The target is the 2'-5' RNA ligase from Cyanophyceae.

Target sequence: MGKSLYFVALLLPPDIAAIATQWKQYCADHFDTKKAFNSPPHITLQPPFKVHDRDRDLLMGVLTKFATDSPNIPVKLDGFNCFKPRVIYIDVLKTNELLMIQERLKREFIERLEIRDERYGDRPFCPHATIAFKDLSKANFYRAWQEFQNKPLHHEFVVPELTLLKHNGRVWEVDTTFLFENS

Starting minibinder sequence: QEFTDAQEDEQAAQHLEFLHNQQAAGISVMDLDDEAVYNPLNPNSLFYKWFKEAYGAEYLQDVISDDDDAQ

Predicted starting complex, target first:
Amino acid sequence: MGKSLYFVALLLPPDIAAIATQWKQYCADHFDTKKAFNSPPHITLQPPFKVHDRDRDLLMGVLTKFATDSPNIPVKLDGFNCFKPRVIYIDVLKTNELLMIQERLKREFIERLEIRDERYGDRPFCPHATIAFKDLSKANFYRAWQEFQNKPLHHEFVVPELTLLKHNGRVWEVDTTFLFENS
Amino acid sequence: QEFTDAQEDEQAAQHLEFLHNQQAAGISVMDLDDEAVYNPLNPNSLFYKWFKEAYGAEYLQDVISDDDDAQ
Repeated sequence: MGKSLYFVALLLPPDIAAIATQWKQYCADHFDTKKAFNSPPHITLQPPFKVHDRDRDLLMGVLTKFATDSPNIPVKLDGFNCFKPRVIYIDVLKTNELLMIQERLKREFIERLEIRDERYGDRPFCPHATIAFKDLSKANFYRAWQEFQNKPLHHEFVVPELTLLKHNGRVWEVDTTFLFENS
Repeated sequence: QEFTDAQEDEQAAQHLEFLHNQQAAGISVMDLDDEAVYNPLNPNSLFYKWFKEAYGAEYLQDVISDDDDAQ
């Protein structure tokens, strides 16, 4: 019994998640990349971190309180973008609500859990929902990006809960969800 | 050395963050070999140098190893 590996995200709702899954499947079929299936469709707020199993209740308490103090989060998806030469993602508009919740969560992790990602300075938050990465070759990235860079995708939805994901030793799975205020 | 699936998935997220930060800084890694860019065990790789600058060398050890409590 040691540490467990987690991350914190907003999940895409079922109908939008199905669309993201179809694009993951398209990338697997045409560009030989399937590692994006290791997690459900999501927008990361807190990248992966480890917590000792004995400190799980502290993590749960921090996330519960944080969520009850947070409003529901409107999300707007707008086309595709990339991090060259290995990542293709569904682009997410940087709304004030999304930027504020990410900044608040980052501060709570520093102050309450001593989990910090600030050493790199003014690193920008870029919300995104990944559809291809890790096992995407450079050659296949170029081919895929030619298809995706001008492809339209537009969806709007409201996310009513924060999601904690846990690595089960094989893939990421939903561990716990935390309802936002007035959800 | 082989990594566990959990280590690889954690590294995948960190490699994505690394690529985002390089791109935001206007730095291209497109013409470089994967070994020279991504190997977390190679002190000369761009990922290793970036991670050490961003998070410190001791935190990088947490990415490539399991729980210390097993000692």

Every structure described here, and every gain, loss or neutral effect, is computed rather than measured.

The first design introduces A12D into helix 1 of the binder and is far inferior to the starting design by the score. The original alanine rests against F133 and K134 of the target, whereas the aspartate variant cannot be placed on the target with confidence. A neighbouring lysine might seem to invite an acid, but the carboxylate would probably have to shed water beside an aromatic ring, in a space suited to a methyl group. The starting design remains the running best.

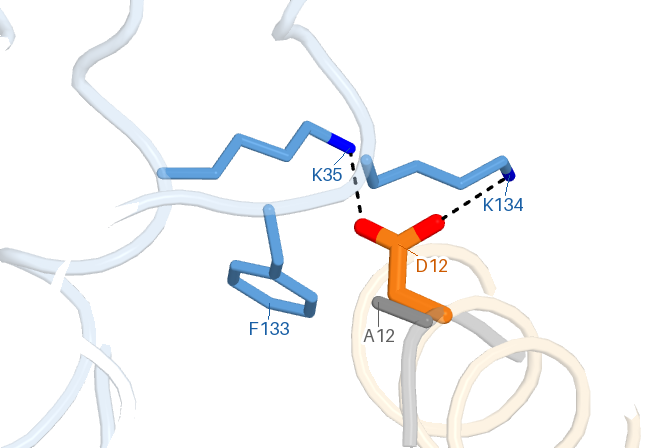
The A12D site with target K35, F133 and K134, showing the old side chain in gray, the new one in orange and the target's residues in blue. These views use one predicted model apiece and draw its polar contacts as dashes; the discussion ignores those that don't recur across predictions.

One turn along the same helix, L16F is expected to hurt severely. The leucine sits in a hydrophobic patch formed by target F83, V87 and F133, and no reliable complex emerges once it is replaced. Since phenylalanine is also hydrophobic, the likely difficulty is the size and rigidity of its ring. Leucine is retained.

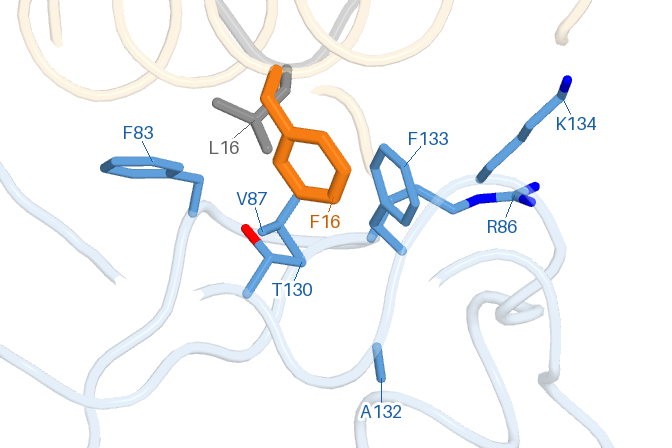
The L16F site, with target residues including F83, V87, T130 and F133.

The design carrying A6S, near the start of helix 1, falls far below the running best by the score. Alanine lies against target H167, while the serine variant has no dependable binding geometry. The mutation adds only a hydroxyl, which suggests that this close contact has little room for a polar group or offers it no hydrogen-bond partner. It is not carried forward.

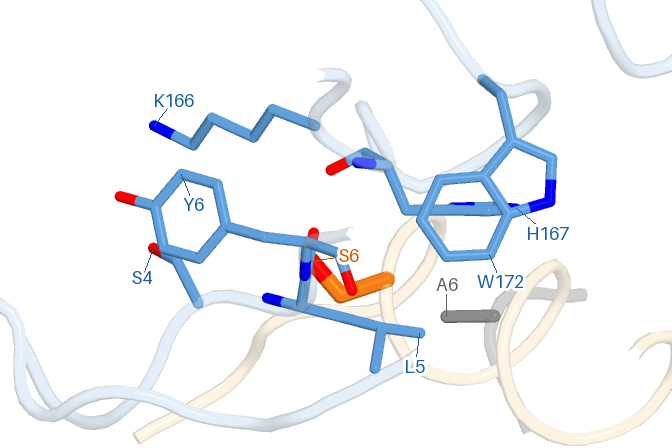
The A6S site, with target residues including L5, H167 and W172.

In helix 3, A54D is expected to hurt greatly. The alanine makes a nonpolar contact with target Y120, and with aspartate the binder's placement becomes uncertain. A charged, strongly hydrated side chain is plausibly a poor substitute for a methyl group against the tyrosine ring. The running best is unchanged.

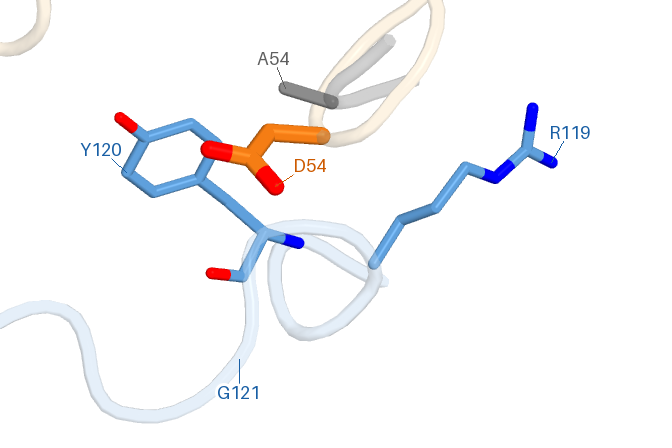
The A54D site beside target R119, Y120 and G121.

The L19V mutation, in helix 1, gives a design that is much inferior by the score. Leucine reaches target P85 and R86, but the valine variant yields no trustworthy arrangement for comparison. Valine is shorter and branches at its β-carbon, so it may both fall short of this surface and support the helix less well. The mutation is dropped.

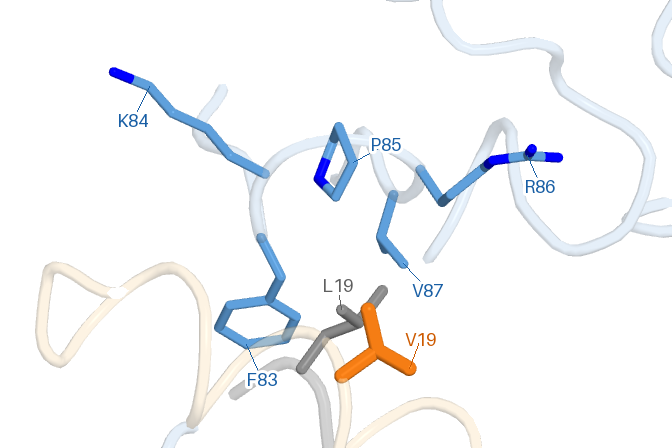
The L19V site with the target segment from F83 to V87.

With E8T, also in helix 1, the design is far inferior by the score. The glutamate engages target K134 through a salt bridge and a backbone hydrogen bond, and the threonine variant is not confidently docked. Threonine has neither the charge nor the reach to maintain the ion pair, which is a reasonable explanation for the loss. Glutamate stays.

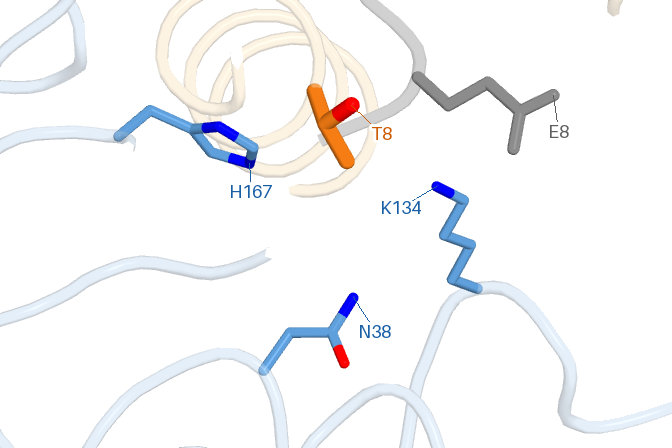
The E8T site with target N38, K134 and H167.

Returning to binder position 12, A12L is expected to hurt badly. The alanine's fit against target F133 and K134 gives way to an uncertain complex, and the starting design remains the running best. Because a hydrophobic replacement fares as poorly as the acidic one, the simplest inference is that both are too large for this site.

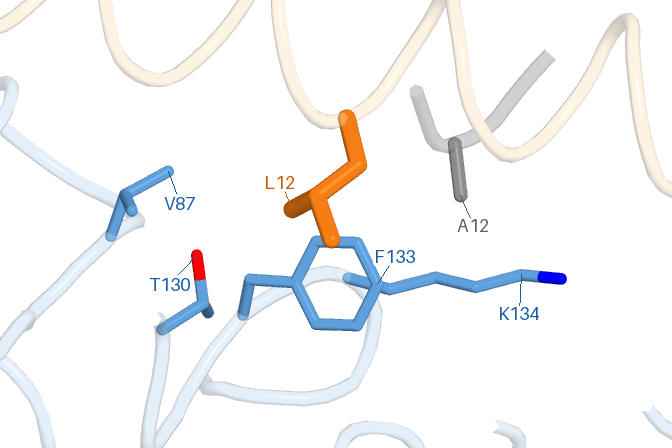
The A12L site with target V87, T130, F133 and K134.

The next design places M30E in the loop after helix 1 and is far superior by the score. Methionine lies against target K84, P85 and Y142 and makes a backbone hydrogen bond to K138. Glutamate keeps the P85 contact and the backbone bond, gives up the packing with K84, and now forms a hydrogen bond with Y142. This polar pairing probably contributes to the gain, and the nearby target lysines may favor a negative charge, although no salt bridge is modelled. The M30E design becomes the running best.

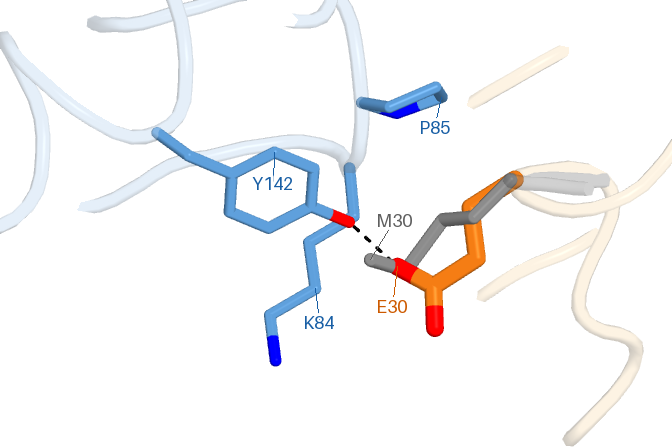
The M30E site with target K84, P85 and Y142.

On this background, N21A in helix 1 is essentially neutral by the score. Asparagine only grazes target R123, whereas alanine settles against it, and binder H20 gains both packing and a hydrogen bond with the same arginine. These added contacts bring no evident benefit, though the result suggests that the asparagine is dispensable. The mutation is not adopted.

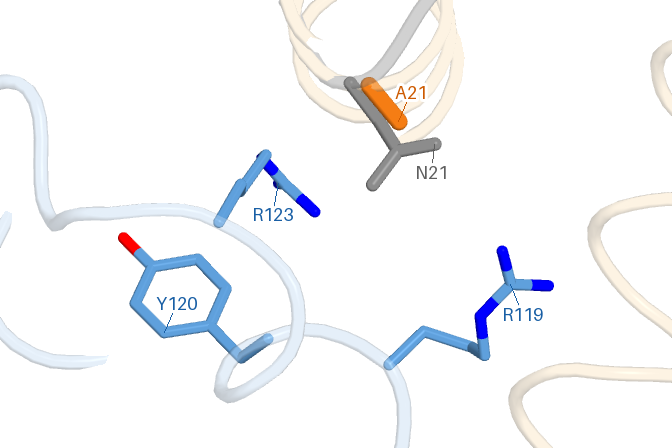
The N21A site with target R119, Y120 and R123.

Adding Q14Y to helix 1 is expected to help. Glutamine makes only marginal contact with target P48, while tyrosine lies against both P47 and P48 and forms a hydrogen bond to the P48 backbone. Elsewhere, binder E10 gains contact with target P48, and binder Y55 with target R123. Aromatic rings pair well with proline, so the tyrosine appears to cover an underused nonpolar surface while satisfying a backbone polar group. The running best is now M30E+Q14Y.

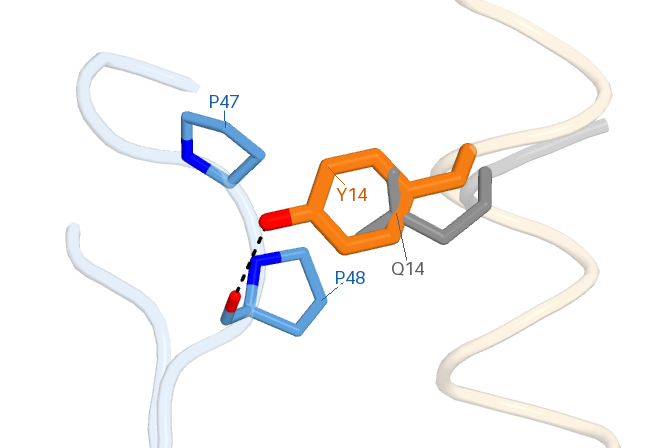
The Q14Y site beside target P47 and P48.

The charge reversal E30K makes the design far inferior to the running best by the score. Glutamate contacts target P85 and is hydrogen-bonded to Y142 and, through a backbone bond, K138; with lysine, no credible complex is obtained. Repulsion from target K84 and K138 is a likely cause, consistent with glutamate also outperforming the uncharged methionine. The binder keeps E30.

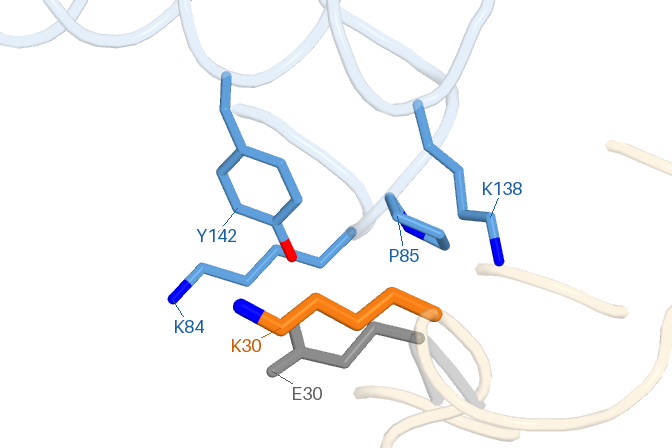
The E30K site with target K84, P85, K138 and Y142.

At the adjacent loop position, V29A is expected to hurt. Valine only brushes target K84 and P85, and alanine is just as loosely associated with target K138, so the direct contacts explain little. However, binder L19 loses its contact with target R86, which hints that valine helps position the loop and the neighbouring helix. Valine is retained.

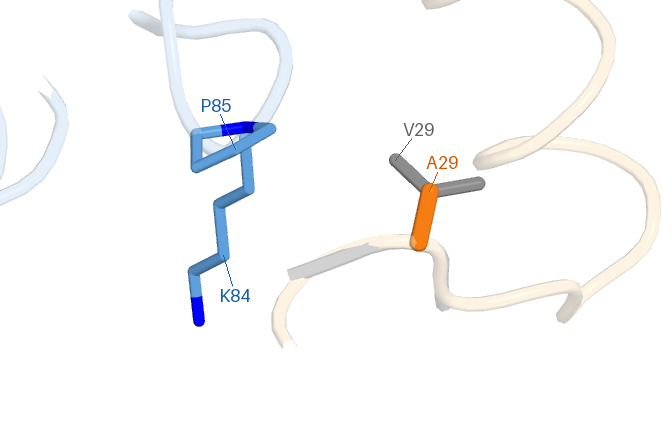
The V29A site beside target K84 and P85.

In the binder's C-terminal tail, D68E leaves the design level with the running best by the score. Aspartate makes glancing contact with target G2 and K3, while glutamate has no persistent partner, and binder L16 also loses contact with target T130. This tail position seems too peripheral for the length of the acid to matter. The mutation is set aside.

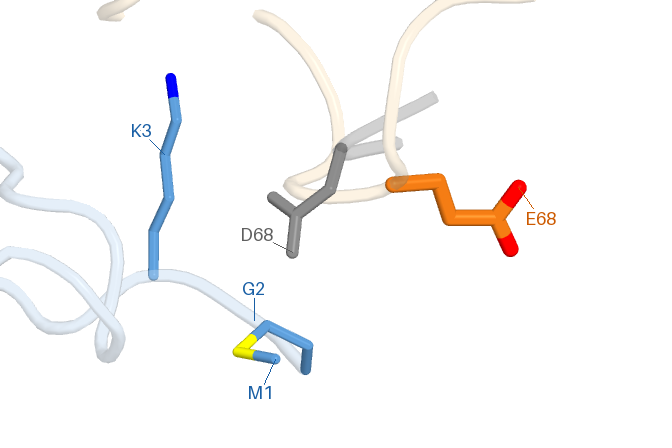
The D68E site with target M1, G2 and K3.

The helix 3 mutation A54V is expected neither to help nor to hurt. In the running best, alanine lies against target R123 and makes a backbone hydrogen bond to it; valine keeps only the packing. Binder E53 gains contact with target Y120, while binder L19 and Y55 lose packing with target R86 and R123, respectively. These shifts may offset one another. The contrast with A54D suggests that modest bulk is tolerated better than negative charge, although the backgrounds differ. Alanine stays.

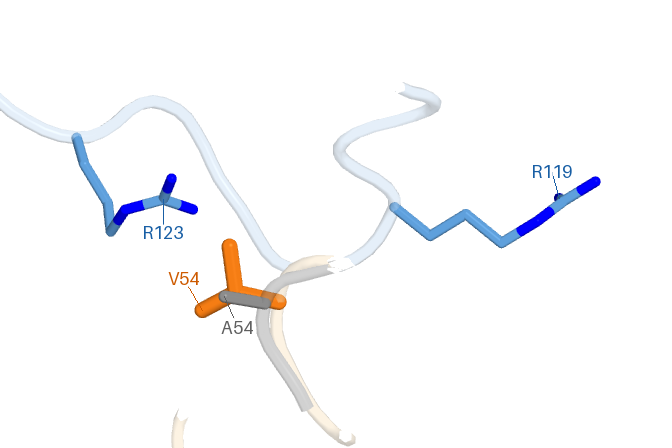
The A54V site beside target R119 and R123.

A design with L16I in helix 1 is comparable to the running best by the score. Leucine here contacts target F83, V87, H128 and T130, and isoleucine makes the same set with F133 in place of T130. Together with L16F, which was made on the starting design, this suggests that the patch accepts aliphatic side chains of leucine's size more readily than a larger ring. Leucine is kept.

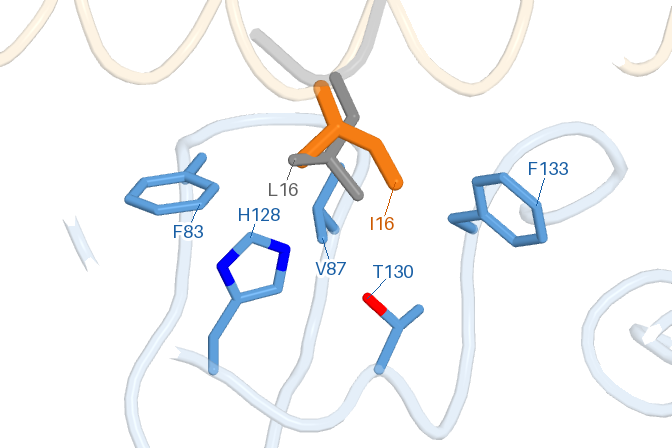
The L16I site with target F83, V87, H128, T130 and F133.

In helix 4, D62E makes no appreciable difference by the score. Both acids form a salt bridge with target K3 and a backbone hydrogen bond with target K50, so the extra methylene appears to be accommodated without disturbing either interaction. The running best is unchanged.

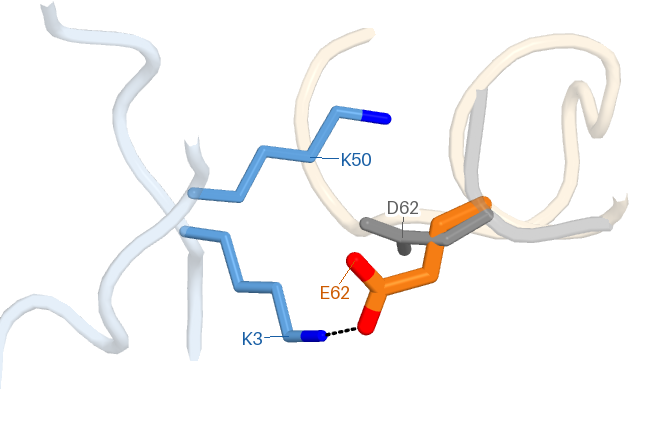
The D62E site with target K3 and K50.

The best design overall is M30E+Q14Y, which is far superior to the starting design by the score and has a confidently predicted interface.

Its sequence is: QEFTDAQEDEQAAYHLEFLHNQQAAGISVEDLDDEAVYNPLNPNSLFYKWFKEAYGAEYLQDVISDDDDAQ

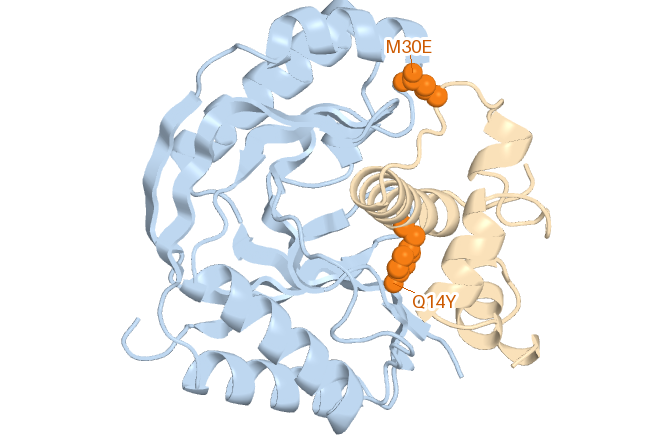
The whole M30E+Q14Y complex, with the target in pale blue, the binder in pale orange and the mutated side chains as orange spheres.

The predictions favor a binder whose first helix carries most of the interface with closely fitted side chains. They prefer alanine at binder position 6, against target H167, and at position 12, against target F133 and K134. Binder position 16 suits leucine or isoleucine on the target's F83 and V87 patch, position 19 prefers leucine to valine, and position 14 benefits from a tyrosine over target P47 and P48. Binder D9, E10, E17, H20 and Q23 supply further modelled contacts along this helix, but their individual importance is untested.

Around that helix, the predictions favor acids near the target's lysines: glutamate at binder position 8 for target K134, glutamate at binder position 30 for target Y142 and its basic surroundings, and either acid at binder position 62 for target K3. Binder positions 21, 54 and 68 tolerate the mild changes to alanine, valine and glutamate, respectively.

The changes to avoid are a positive charge at binder position 30, an aspartate at 54, larger side chains at 12, a phenylalanine at 16, a hydroxyl at 6, loss of the acid at 8, and shortening of the side chains at 19 and 29. Most of these penalties are computed on the starting design, whose interface may be especially easy to disrupt, so their size could differ once M30E+Q14Y is in place.